User: How does a small protein grip a site made of an exposed strand edge, with backbone groups free to hydrogen-bond, beside a mix of greasy, polar and charged side chains? The target is a thioesterase from Actinomycetes, and the binder is a 93-residue minibinder.

Target sequence: MRRRVPFSDVDMHGHVHNGVYCSYAETAINEFLREEGLTERFDPRADAHGVVYHVKRIELDYEGSAGFDDVLDLAAAVHRVGNSSLTFSVAVTRAEDGAPVARAEVVWVCVDPGKGRPRPLPEPTRKALAAVRGPERPAETEAPRRRNEER

Starting binder: SVHTITISTDDIELVLTVERDDAGRSRLDLHIRFGPTGLTLRLRQTHPFSLDELRSALRGARDQMRRNATSEEGRAEAEAFRERSLELIDALQ

Expert: All structures and binding effects here are inferred by computation, not observed. The binder starts with its fourth strand, residues 39 to 45, paired with the target's strand from Lys56 to Tyr62. The following loop meets target Tyr62, Glu63 and Gly64, and the binder's first helix lies near target Asp11, His15, Asn18 and Gly19.

User: Does p.Gly60Ala make this a better or a worse binder?

Expert: A worse one, by prediction. Binder Gly60 only grazes target Asn18 and Gly19, and with alanine no reliable pose emerges. The added methyl may be hard to fit as the helix currently sits. The start remains the running best.

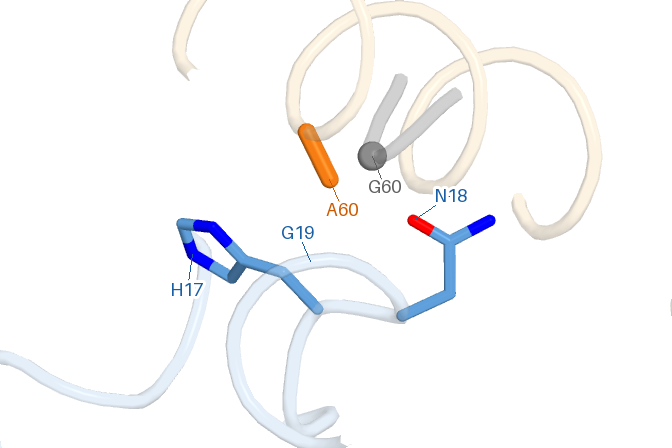
Binder p.Gly60Ala, laid onto the earlier pose near target His17, Asn18 and Gly19, with the old side chain gray, the new orange and target residues blue. The close-ups each come from a single predicted structure, whose polar contacts are dashed; a bond that most other predictions lack is treated as absent in the text.

User: Would p.Arg59Asn with p.Asp63Gln be a gain or a loss?

Expert: Neither, in the prediction, so they are not kept. On the binder's helix, Arg59 brushes target Asp11 and His13, and Asp63 brushes target His17. Neither replacement holds a contact, while binder Arg55 now rests on target His13. Such light touches seem dispensable.

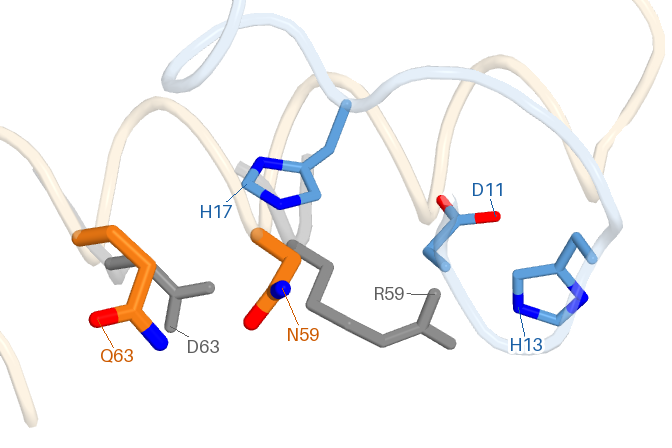
Binder p.Arg59Asn and p.Asp63Gln with target Asp11, His13 and His17.

User: What would you expect from p.Ala57Leu?

Expert: Expect roughly unchanged binding. Binder Ala57, in the helix, makes a backbone hydrogen bond to target Asn18, whereas leucine packs against that residue. One interaction may simply offset the other, and alanine stays.

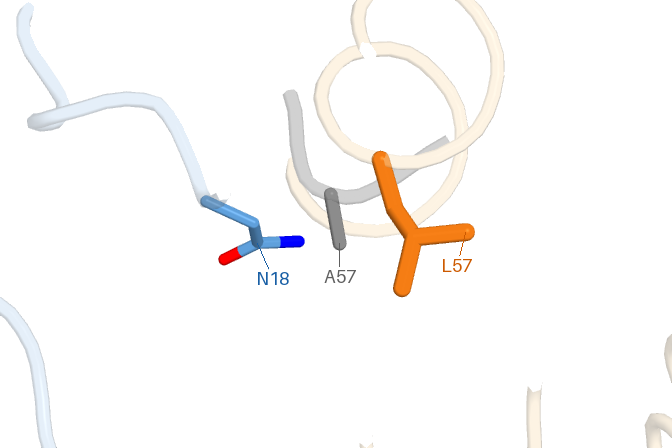
Binder p.Ala57Leu with target Asn18.

User: Is the binder better or worse with p.His47Val and p.Gly60Thr?

Expert: It is predicted to be worse, and both are dropped. Binder His47, in the loop, hydrogen-bonds to the backbone of target Tyr62 and lies against Tyr62, Glu63 and Gly64. Valine cannot make that side-chain bond, and threonine adds bulk where alanine has just fared poorly. With no dependable pose, the blame cannot be divided.

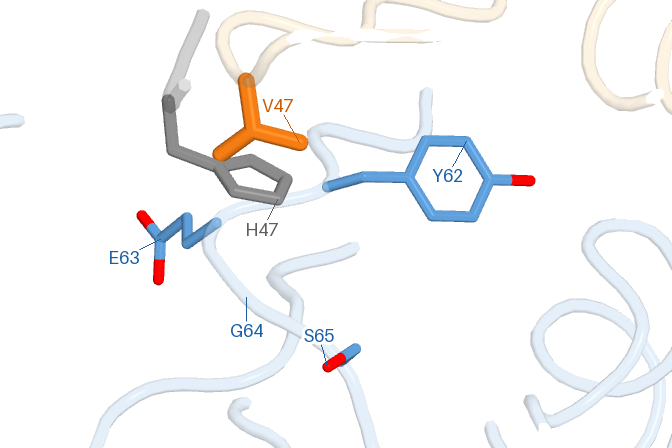
Binder p.His47Val with target Tyr62, Glu63, Gly64 and Ser65.

User: Are p.Gln45Ser and p.His47Ile together a gain or a loss?

Expert: A predicted gain, and this variant becomes the running best. At the end of the binder's strand, Gln45 leans on target Tyr62, while serine only skims it. Ile47 gives up histidine's hydrogen bond but still covers target Glu63 and Gly64, and binder Phe49 now settles against Tyr62. The smaller serine may make room for that aromatic contact, though neither edit is isolated.

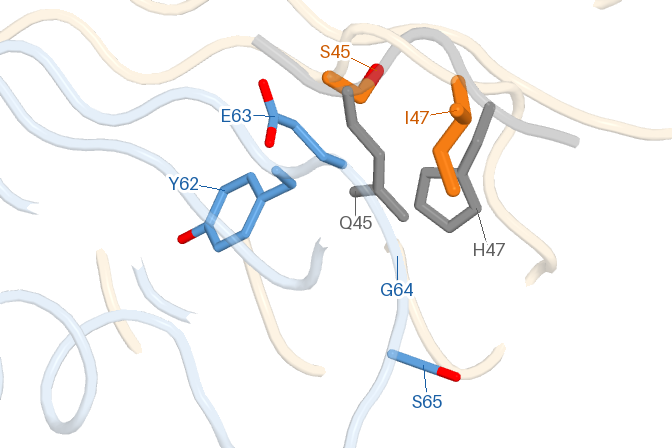
Binder p.His47Ile and p.Gln45Ser with target Tyr62, Glu63, Gly64 and Ser65.

User: What should I expect if p.Thr40Val is applied?

Expert: Expect much the same binding, so threonine stays. Either residue at this binder strand position makes backbone hydrogen bonds with target Lys56 and Ile58. Valine adds packing against target Arg57, as does binder Leu39, to no clear benefit. The backbone probably does the main work here.

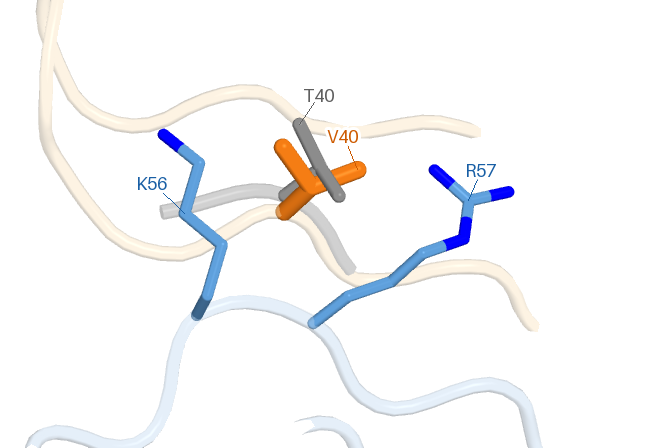
Binder p.Thr40Val with target Lys56 and Arg57.

User: Do p.Glu53Lys and p.Gln64Asn make a better or a worse binder?

Expert: A far worse one, by prediction, and neither is kept. In the binder's helix, Glu53 just reaches target Ser65, while lysine lies against target His15. Gln64 grazes target Gly19 and Cys22, while asparagine packs against Cys22. These contacts do not explain so large a drop. The charge reversal is a suspect, but it is not tested alone.

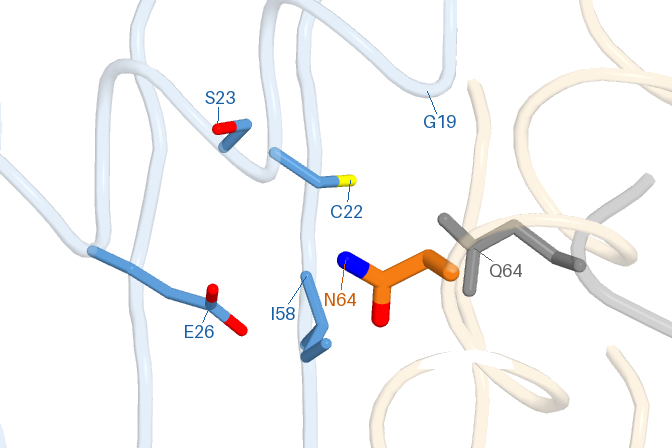
Binder p.Gln64Asn with target Gly19, Cys22, Ser23, Glu26 and Ile58.

User: Would p.Phe49Tyr plus p.Ala61Val be a gain or a loss?

Expert: A computed loss, so both are set aside. Either ring at binder loop position 49 rests on target Tyr62. Binder Ala61, in the helix, has no lasting contact, and valine merely brushes target Asn18. Binder Leu39 also picks up target Arg57. The contacts give no clear cause, although valine is generally less suited to helices than alanine.

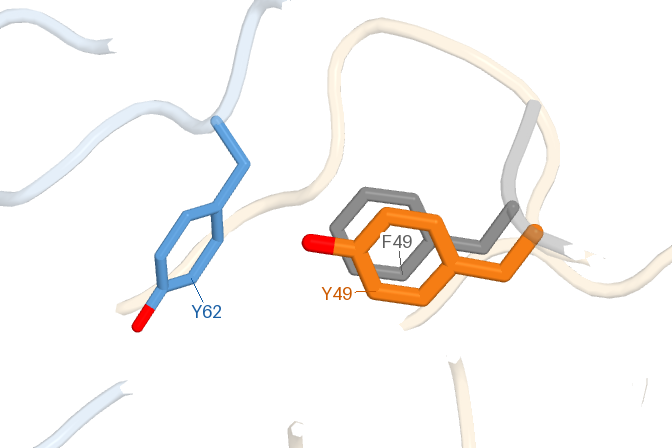
Binder p.Phe49Tyr with target Tyr62.

User: What would you expect of p.Ser45Glu?

Expert: Expect much weaker binding, so serine stays. Binder Ser45 lightly touches target Tyr62, and with glutamate the pose becomes uncertain. The similarly sized glutamine fits here in the starting design, so charge is the likelier problem, perhaps because target Asp61 and Glu63 flank that tyrosine.

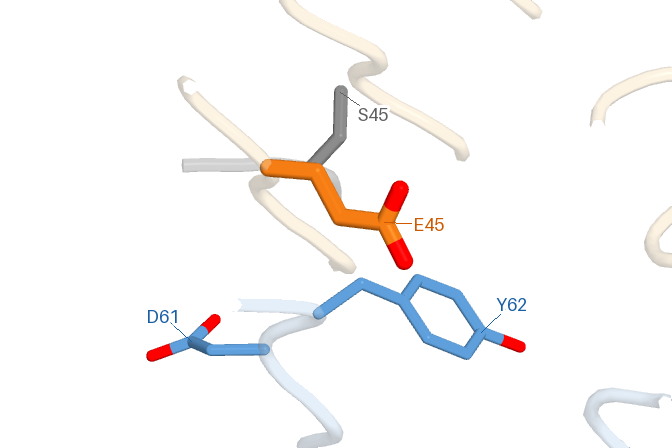
Binder p.Ser45Glu, laid onto the earlier pose beside target Asp61 and Tyr62.

User: Is the binder better or worse for p.Arg44Gln with p.Asp52Glu?

Expert: Worse, as modelled, and the running best stands. At binder strand position 44, glutamine keeps the backbone bonds to target Leu60 and Tyr62 and the packing on Asp61, but loses arginine's salt bridge to Asp61. On the binder's helix, Glu52 touches target His13 more lightly than Asp52 does. The lost charge pair is a plausible cause, though both edits could contribute.

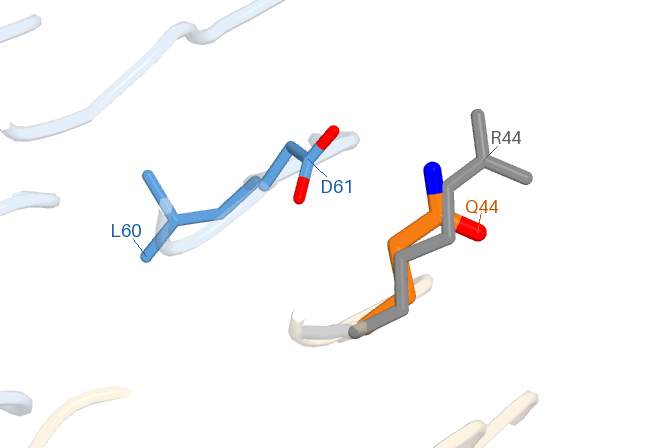
Binder p.Arg44Gln with target Leu60 and Asp61.

User: Is p.Leu43Arg a gain or a loss?

Expert: A large predicted loss, and it is discarded. Binder Leu43 reaches from the paired strand to target Leu60, and arginine leaves no convincing pose. Burying a charge against that greasy side chain is probably costly.

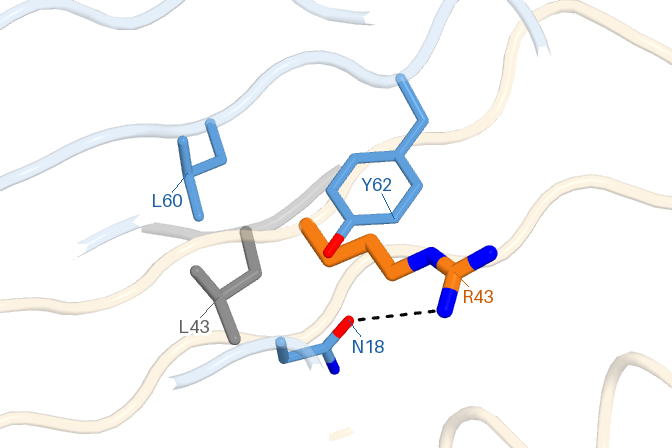
Binder p.Leu43Arg with target Asn18, Leu60 and Tyr62.

User: What would you expect with p.Ile47Gln and p.Phe49Leu?

Expert: Expect little change, so neither is adopted. In the binder's loop, Gln47 keeps isoleucine's contact with target Glu63 but not Gly64, and Leu49 loses phenylalanine's contact with target Tyr62. Binder Gln64 meanwhile settles against target Gly19. The loop seems tolerant, which argues against the Phe49 contact being essential.

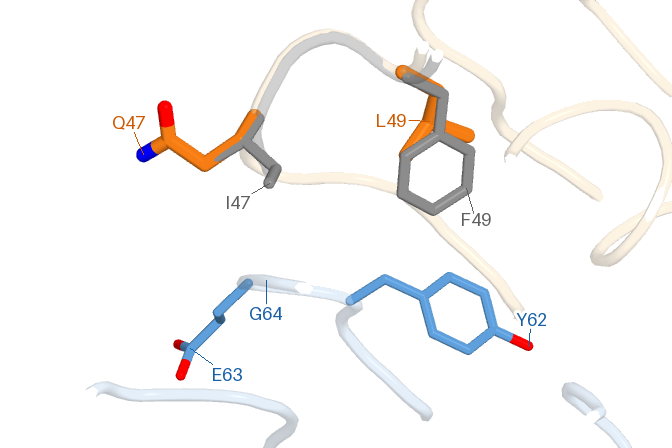
Binder p.Ile47Gln and p.Phe49Leu with target Tyr62, Glu63 and Gly64.

User: Does p.Gln64Arg give a better or a worse binder?

Expert: A worse one, the prediction says, so glutamine stays. Both side chains at this binder helix position only skim target Gly19 and Cys22, leaving the drop unexplained by contacts. Arginine adds length and charge without finding a partner.

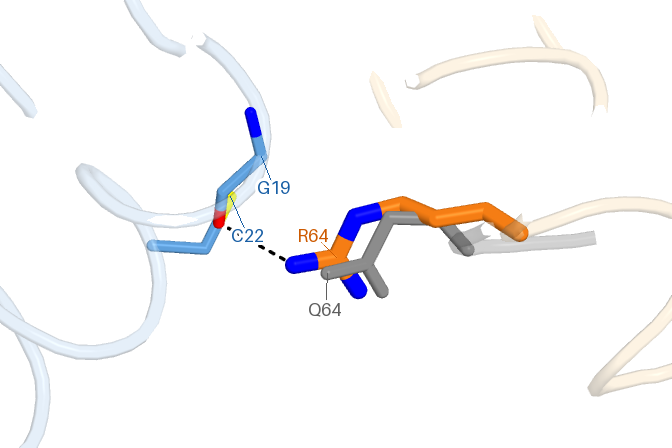
Binder p.Gln64Arg with target Gly19 and Cys22.

User: Would p.Leu43Phe be a gain or a loss?

Expert: A computed gain, and it joins the running best. Where binder Leu43 rests on target Leu60, phenylalanine also reaches target Asn18 and Cys22. The broad ring probably fills the space between the target's strand and helix more fully, while staying nonpolar, unlike arginine.

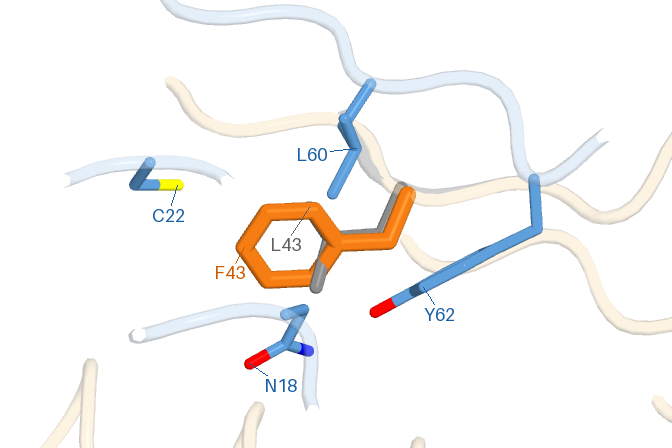
Binder p.Leu43Phe with target Asn18, Cys22, Leu60 and Tyr62.

User: What should I expect from p.Thr40Asp together with p.Asp52Glu?

Expert: Expect comparable binding, so neither is carried forward. Binder Asp40 keeps the backbone pairing and adds packing and a salt bridge with target Arg57. Binder Glu52 hydrogen-bonds to target His13, where aspartate only packs, and binder Arg44 gains a salt bridge to target Glu59. However, binder Arg42 comes near the like-charged Arg57, and binder Leu39 loses target Lys56. These effects may cancel.

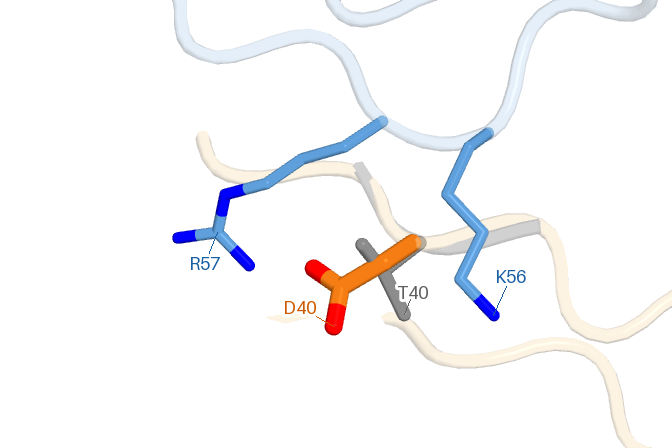
Binder p.Thr40Asp with target Lys56 and Arg57.

User: Do p.Glu53Gln and p.Gly60Ala leave the binder better or worse?

Expert: Better, by prediction, and both enter the running best. In the current model, binder Glu53 lies against target His15. Glutamine instead hydrogen-bonds to target Asp11 and the backbone of Val16 and Asn18, and packs against His17 and Asn18. Its neutral amide can donate hydrogen bonds, which a charged glutamate cannot.

Binder Ala60 now rests on target Gly19, which glycine only brushed, and binder Ser56 bonds to that residue's backbone. Binder Phe43 and Ser45 gain packing on target Tyr62, while binder Thr46 loses packing on target Asp61. Alanine alone is unfavorable in the starting design, so its effect seems to depend on context, perhaps a reseated helix. Neither edit can take sole credit.

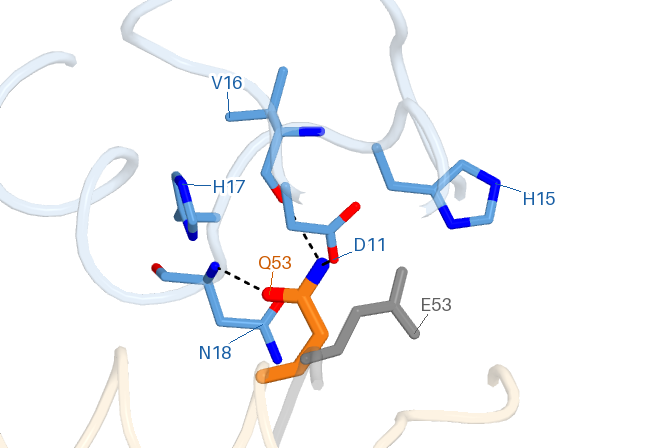
Binder p.Glu53Gln, with the old binder laid onto the new pose, near target Asp11, His15, Val16, His17 and Asn18.

User: Which design comes out best overall?

Expert: That last variant, carrying p.Leu43Phe, p.Gln45Ser, p.His47Ile, p.Glu53Gln and p.Gly60Ala. It is predicted to bind far better than the start, with a confidently modelled interface.

Final binder: SVHTITISTDDIELVLTVERDDAGRSRLDLHIRFGPTGLTLRFRSTIPFSLDQLRSALRAARDQMRRNATSEEGRAEAEAFRERSLELIDALQ

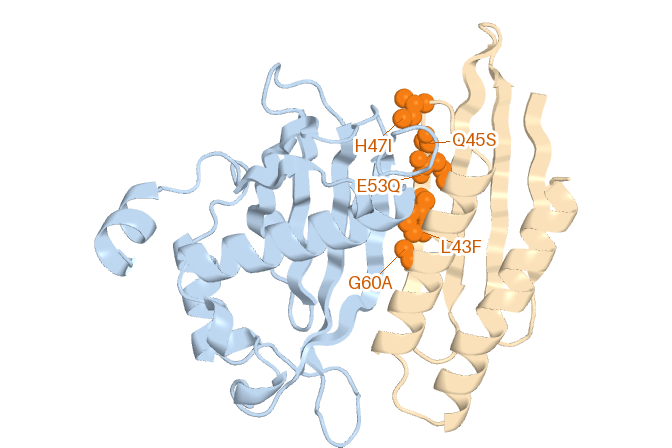
The final complex, with the target pale blue, the binder pale orange and side chains that differ from the start as orange spheres.

User: So what does this target want from a binder?

Expert: The predictions favor a strand whose backbone, at binder positions 40, 42, 44 and 46, pairs with target Lys56 through Tyr62. Binder Leu39 and Leu41 cover target Val55, Lys56 and Ile58. Position 43 does best with a large nonpolar ring against target Cys22, Leu60 and Tyr62, and Arg44 appears worth keeping for its salt bridge to target Asp61. Serine at 45 with isoleucine at 47 is favored over the starting pair, while positions 40 and 47 accept varied side chains.

On the binder's helix, the predictions favor Gln53 bonding into the target's Asp11 to Asn18 stretch, together with a small Ala60 against target Gly19. Gln64 is best left in place, where it ends up against target Val55 and Ile58. They disfavor arginine at 43 or 64, glutamate at 45, Lys53 paired with Asn64, Tyr49 paired with Val61, and enlarging position 60 in the starting design. Extra salt bridges along the strand bring no automatic predicted gain.